Researcher: An arginine stands out from a strand at the centre of this site on a MaoC-like domain-containing protein. Our binder is an antibody Fv.

The target sequence is: MTITYDSVSVGDALPPHTSAPISRHTLALYCGASGDHNPIHVDSDFARSSGMPDVFAHGMLSMAFLAQLLTKWVPQEQIRHWGVRFTSITPVQVKVQCTGKVIEKFEADGERRVRLEITAATDKGQQTLAGDAIVALP

The starting design is: VH: EVKLVESEGGLVQPGSSMKFSCTASGFPIIELSTAWVRQVPGKGLEWVANIEVGMGKSDYLDSLKSRFIISRDNAKNILYLQMSSLKSEDTATYYCARDDPDLYYAYWGQGTTLTVSS VL: DIVMTQSQKFMSTSVGDRVSVTCKASQNIGSRLAWYQQKPGQSPKALIYSASNRVSGVPDRFTGSGSGTDFTLTINNVQSEDLAYFCQQYRILSSTFGGGTKLEIK

Here is the predicted structure of the unmutated complex.
């Protein structure tokens, strides 16, 4: 199941990816596993004292869901670059909906590549990540 | 109601320092990215610096990185711009702005003017 | 750096006309472009984001189009208050703006 350069056109959408709802249990486990111990992600009293309605997902956890959009599309070793900007918080208990679109086809370093516009949003429609990726295609 | 109000501007000499504040109301300043954007007479708008949503990572226009510091006080809901070693080219109207989650600047303060001249 | 070019600094028009303001990016920015209106003595006001989406509350006489490098703001039924328009790329954090296009209303 190989995506090829010639099989892709500018404007094509990637298959979408949606996470499970982000549980408080997931945030507690991710806090320990990642080493990001900021209490704003796991302690509701701390989050509220900081002006937030509740805890919210770690930035890297939300990035991981968006990375799955790419790794479900192509082998990980074909990803040349990707990065995101955080546009809003990802609240606890939301699903993360990830989408991508081909915006450019080009050659660099003797290799055929595509540039992607990638986004994550909550299942309530609010964008949380905006990013770009560069993927090599055979 | 979302509102952003910049502190009073001023006239300063080259080499001076100055600090602007922006008081935000109607939203917690940690929830969305906030930025300083300046308008230089005759040259249009220029992004100066940004503090990212949540963890507060700061980013700057490269040419200003060594002289300008953006910061915020989450408890007081205030955004700051500390400017040092001011030059005549820093003369501009400075706006405090808040991103929409769709990354455009949805809310702007009314602006505050810095004049740097001898 | 991504340079945003608005090639026409001034455009003459009349109340009721249809005008098109153009903006060109030096690199492909996908759909990550906004349009702003600025009246004298006021801060900018967002009109369009993601190249073609109207900001809530903006009249439908403003429409945005384009993607990649070439973008257009179309203003139908020009009014006496329509003064200056700027584009902005936000594909990268170091956002950049066009130099602006001022409408001169006859």

How do they meet?

Modeller: Every structure and outcome here is computed, with effects drawn from comparing predicted interfaces rather than from measurement. Numbering runs sequentially along each chain. That arginine, target R85, faces the light chain's CDR-L3, while heavy-chain loops cover target F86 to S88 and M52. Light-chain R32 and R91 form salt bridges with target E117 and D132, respectively.

Researcher: What does light-chain I92→R do?

Modeller: Predicted affinity decreases. This CDR-L3 position gains a salt bridge with target D132 but gives up its backbone hydrogen bond to target R85, apparently a poor trade. The starting design remains the incumbent, meaning the best so far.

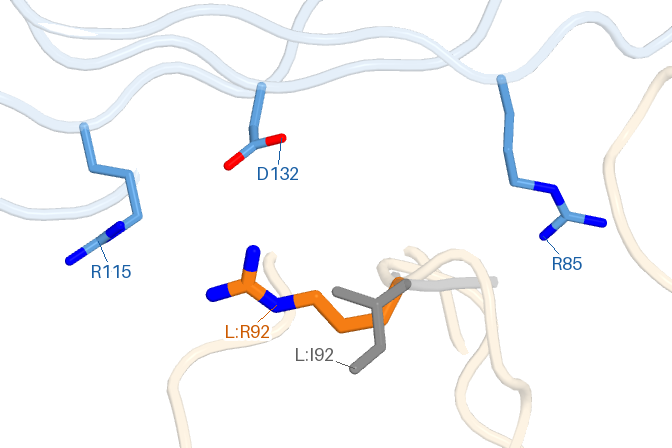
Light-chain I92→R, with the old side chain gray, the new one orange, and target R85, R115 and D132 blue. Only one of the repeated predictions is pictured each time, with dashes for its possible hydrogen bonds; only those that persist from model to model count as bonds in the text.

Researcher: And heavy-chain D99→L with light-chain R32→L/Y90→F?

Modeller: Computed binding is about level, so the incumbent stays. In CDR-L1, L32 touches target E117 but lacks the arginine's salt bridge and hydrogen bonds. Light-chain F90 replaces a backbone hydrogen bond to target R85 with packing, light-chain S95 gains a hydrogen bond to R85, and heavy-chain position 99 still only grazes it. Gains may offset losses, but this step cannot separate them.

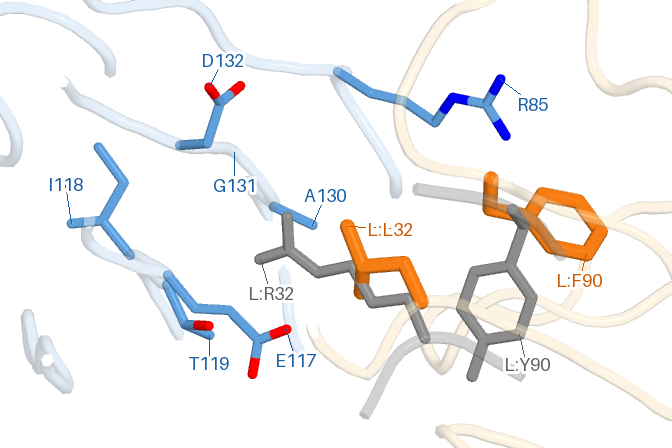
Light-chain R32→L/Y90→F near target R85, E117 and G131.

Researcher: What about heavy-chain L32→M/V53→I with light-chain R32→E?

Modeller: The calculation strongly disfavors it. No reliable placement emerges, so the new contacts are unknown. Both original heavy-chain residues rest against target S88, and light-chain R32 pairs with target E117. A glutamate could repel E117, though no single mutation can be blamed.

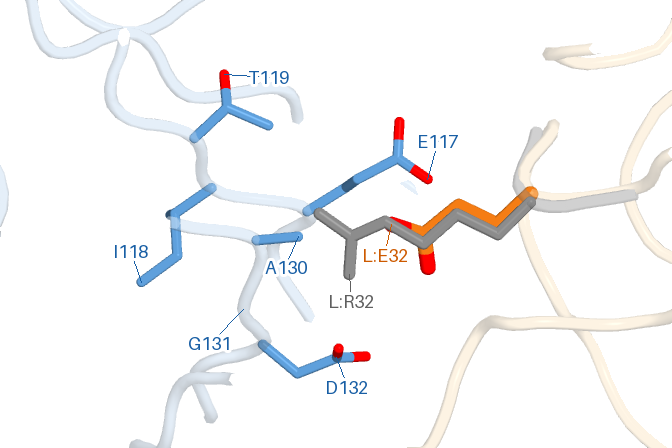
Light-chain R32→E laid onto the earlier design's pose, beside target E117, I118 and G131.

Researcher: How does heavy-chain L103→R fare?

Modeller: Computed binding goes down sharply. This CDR-H3 leucine lies against target R85 and T87. Arginine keeps that packing and reaches target A130, but brings its positive charge close to R85, so repulsion is a likely cause. Heavy-chain P101 also loses its backbone hydrogen bond to target T87.

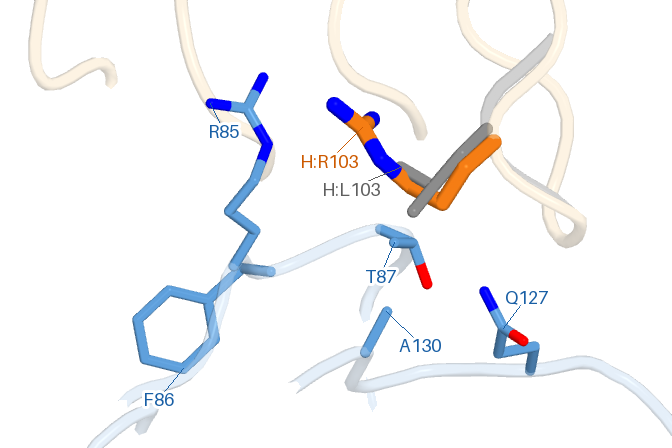
Heavy-chain L103→R among target R85, T87 and A130.

Researcher: What follows from light-chain S31→D?

Modeller: It is disfavored by the calculation. The CDR-L1 serine hydrogen-bonds to target E117 through both backbone and side chain. Aspartate loses those bonds and sets one negative charge beside another, which probably explains the cost.

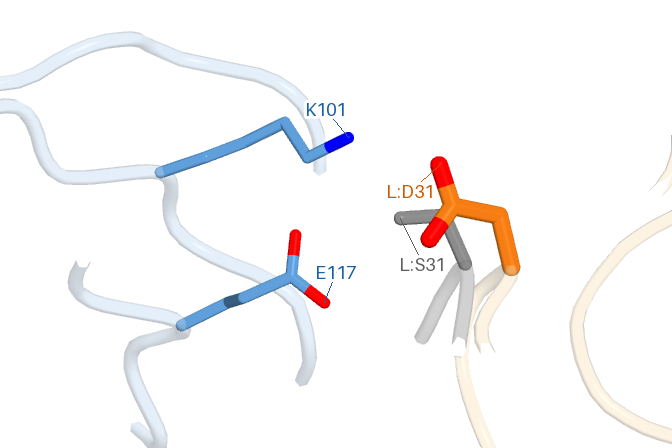
Light-chain S31→D beside target K101 and E117.

Researcher: Suppose heavy-chain V53→Y comes with light-chain R32→Y/R91→K?

Modeller: Predicted affinity decreases greatly, and the modelled complex is too uncertain to read. The step alters a CDR-H2 valine against target F86 and S88, plus the arginines paired with target E117 and D132. Any of these could contribute.

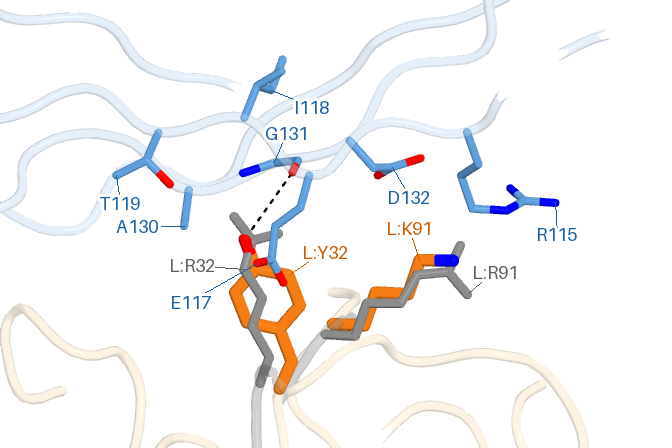
Light-chain R32→Y/R91→K with target R115, E117 and D132.

Researcher: And light-chain R32→H alone?

Modeller: Computed binding goes far down. Histidine hydrogen-bonds to target E117, but the salt bridge disappears, as do the bonds to the backbone of target I118 and G131. Neighbouring light-chain S31 also lets go of E117. A short, mostly neutral ring seems a poor substitute for arginine here.

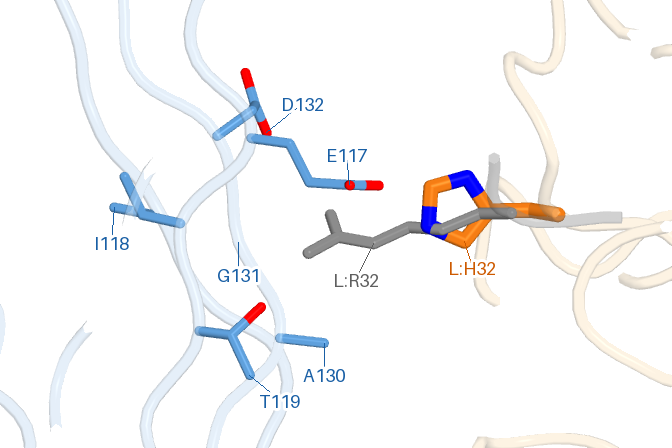
Light-chain R32→H near target E117, I118 and G131.

Researcher: What does heavy-chain E31→G do?

Modeller: Predicted affinity is essentially unchanged, and the starting design is still the incumbent. This CDR-H1 position loses its packing against target M52 and only brushes target S88 and I89. The glutamate side chain evidently adds little overall.

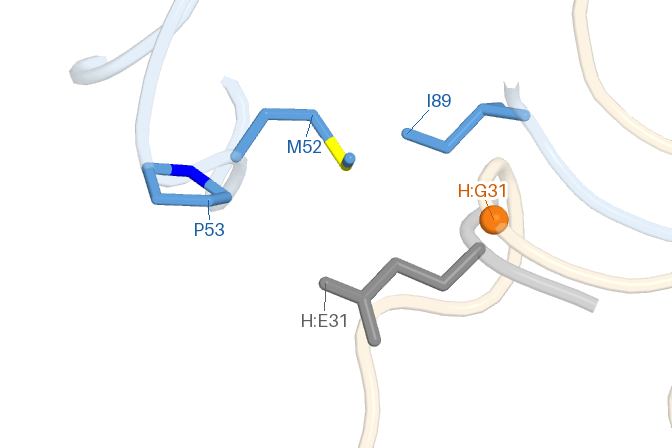
Heavy-chain E31→G by target M52, P53 and I89.

Researcher: How about heavy-chain L103→Y with light-chain N28→Q/L93→I?

Modeller: The calculation disfavors the set. Tyrosine keeps leucine's contacts and adds target A130. Glutamine retains the hydrogen bond to target I103 while packing against I103 and E104, and isoleucine settles against target R85. These added contacts do not explain the decline.

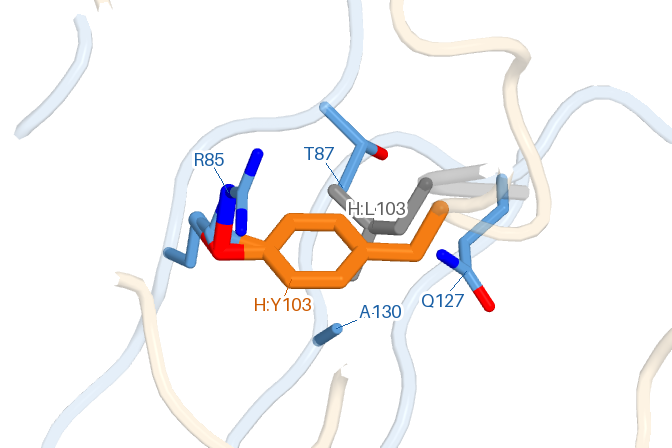
Heavy-chain L103→Y with target R85, T87 and A130.

Researcher: And heavy-chain E31→M?

Modeller: Predicted affinity increases, and this becomes the incumbent. Methionine keeps the contact with target M52 and extends it to target P53. A flexible, nonpolar side chain plausibly suits that hydrophobic pair better than a carboxylate does, whereas glycine removes the charge but offers nothing to pack.

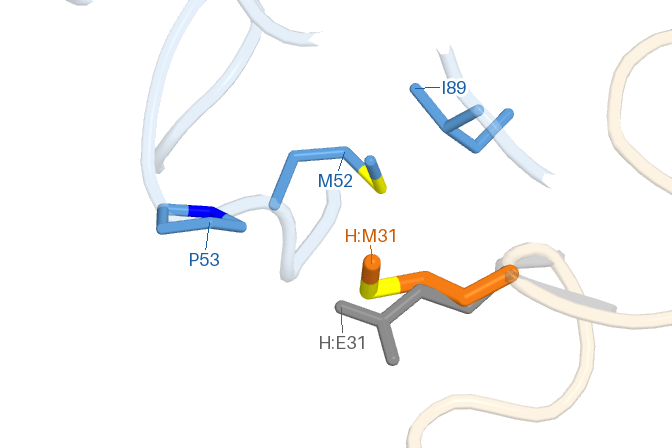
Heavy-chain E31→M by target M52, P53 and I89.

Researcher: With that methionine carried forward, what does heavy-chain G54→D do?

Modeller: Computed binding goes down. The CDR-H2 glycine hardly meets target I89, while aspartate hydrogen-bonds to target H41 and lies against F56. However, adjacent heavy-chain V53 loses contact with target T87. Perhaps the loop needs glycine's flexibility, or partly burying a charge costs more than the new bond returns.

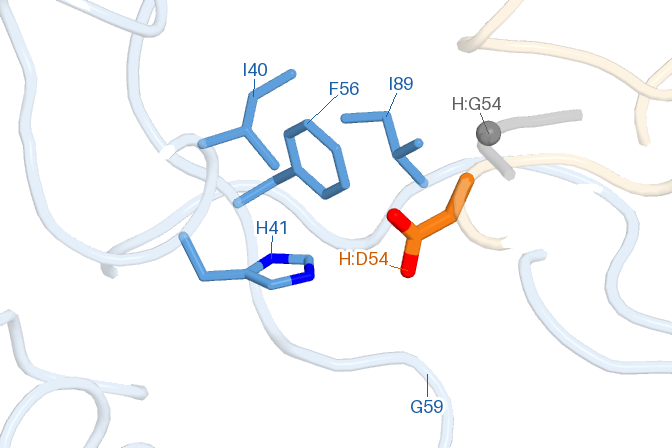
Heavy-chain G54→D near target H41, F56 and I89.

Researcher: What happens with light-chain R32→F?

Modeller: It is heavily disfavored by the calculation. Phenylalanine touches target E117 but supplies neither the salt bridge nor the hydrogen bonds to target I118 and G131. As with histidine, losing that polar network probably matters. Leucine loses it too with no net penalty, so either its companion mutations compensate or it fits better than a ring.

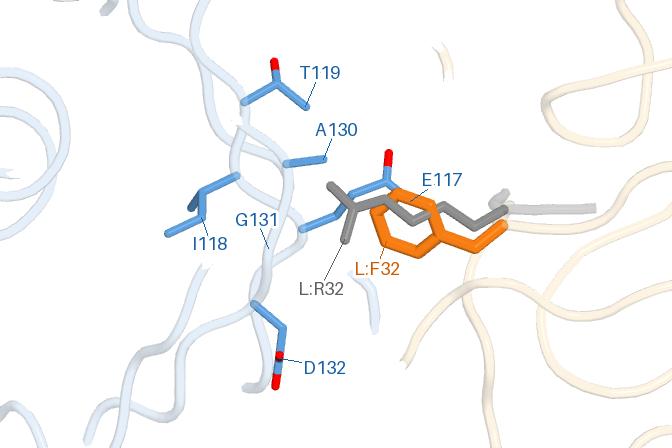
Light-chain R32→F near target E117, I118 and G131.

Researcher: What about heavy-chain S33→A/V53→P/P101→G?

Modeller: Computed binding goes up, and all three mutations join the incumbent. Where serine only skims target F86, A33 packs against target T87 and forms a backbone-to-backbone hydrogen bond with it. Heavy-chain M31 gains the same kind of bond with target I89. P53 still covers target F86 to S88 but leaves I89, and G101 keeps its backbone bonds to target T87 and Q127 while shedding proline's packing. Closer backbone pairing may be the benefit, though no mutation is isolated.

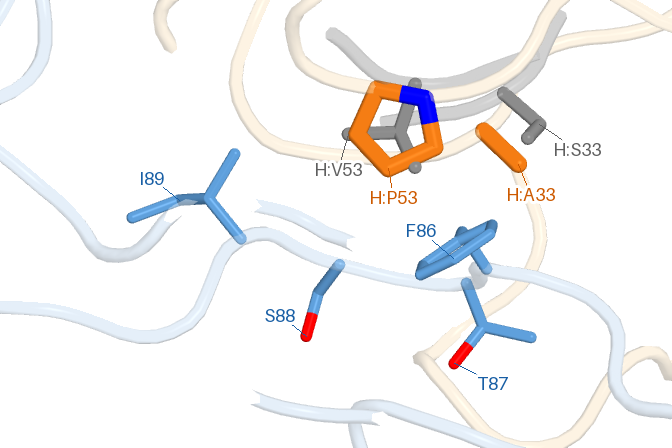
Heavy-chain S33→A/V53→P along target F86, T87, S88 and I89.

Researcher: From there, how does heavy-chain P53→Y fare?

Modeller: Predicted affinity decreases steeply. Tyrosine adds contact with target I89 and a hydrogen bond to the backbone of S88. But heavy-chain M31 and A33 lose their backbone pairing, and heavy-chain L32 comes away from target S88. The bulky ring seems to lever CDR-H1 off the target.

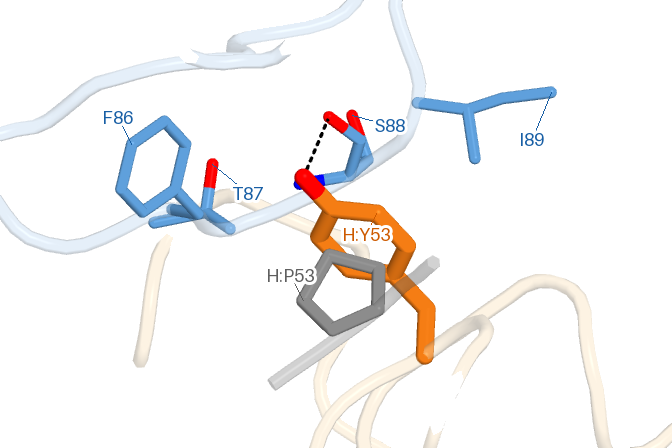
Heavy-chain P53→Y along target F86, T87, S88 and I89.

Researcher: And heavy-chain D100→E?

Modeller: This step is favored by the calculation and is kept. The CDR-H3 aspartate scarcely reaches target Q126, whereas glutamate hydrogen-bonds to it through its own backbone. Elsewhere, heavy-chain E52 bonds to the backbone of target F86, heavy-chain D59 forms a salt bridge with target R85, and light-chain Y90 replaces light-chain L93 in packing against R85. The benefit looks indirect, perhaps a resettling of the loops.

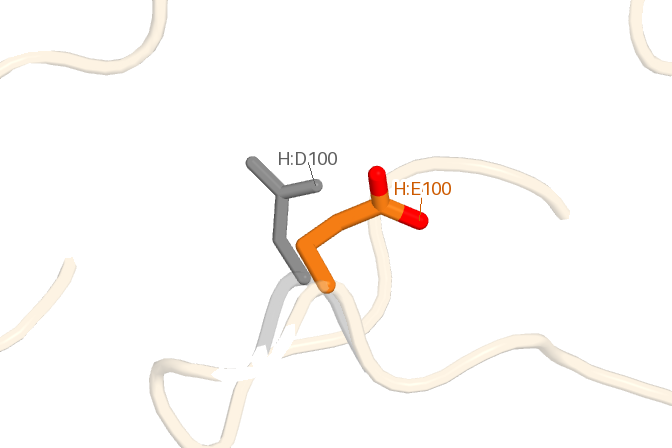
Heavy-chain D100→E, with no target residue close enough to be drawn.

Researcher: Which design comes out best overall?

Modeller: The one carrying heavy-chain E31→M/S33→A/V53→P/D100→E/P101→G, with the light chain unchanged. Its predicted affinity is far above that of the start, and its interface is modelled with confidence.

Its sequence is: VH: EVKLVESEGGLVQPGSSMKFSCTASGFPIIMLATAWVRQVPGKGLEWVANIEPGMGKSDYLDSLKSRFIISRDNAKNILYLQMSSLKSEDTATYYCARDEGDLYYAYWGQGTTLTVSS VL: DIVMTQSQKFMSTSVGDRVSVTCKASQNIGSRLAWYQQKPGQSPKALIYSASNRVSGVPDRFTGSGSGTDFTLTINNVQSEDLAYFCQQYRILSSTFGGGTKLEIK

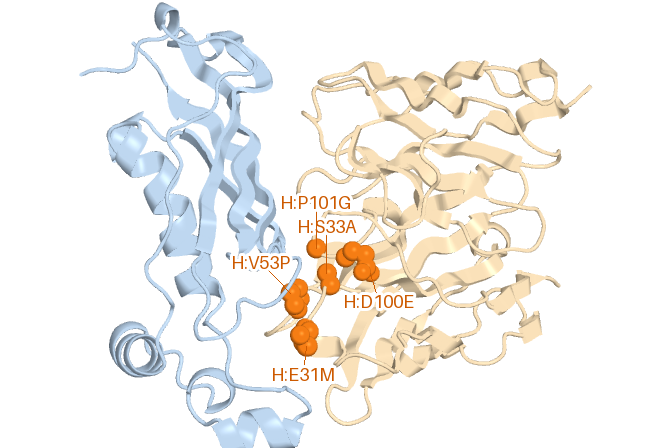
The whole final complex, with the target pale blue, the binder pale orange, and side chains that differ from the start as orange spheres.

Researcher: So what does this target want from a binder?

Modeller: On the heavy chain, the predictions favor a nonpolar methionine at 31 against target M52, and backbone hydrogen bonds to target T87, I89, Q126 and Q127. Compact heavy-chain residues at 33, 53 and 101 are favored as a set, along with glycine at 54, glutamate at 100 and leucine at 103.

On the light chain, they favor S31 and R32 as polar partners for target E117, with the long arginine also reaching the target backbone. The best design keeps light-chain R91 paired with target D132, and surrounds target R85 with CDR-L3 hydrogen bonds and the acidic heavy-chain D59.

The predictions argue against a positive charge beside target R85, a negative charge beside target E117, rings at light-chain 32 and a bulky aromatic at heavy-chain 53. They also disfavor new side-chain contacts that come at the expense of existing backbone hydrogen bonds.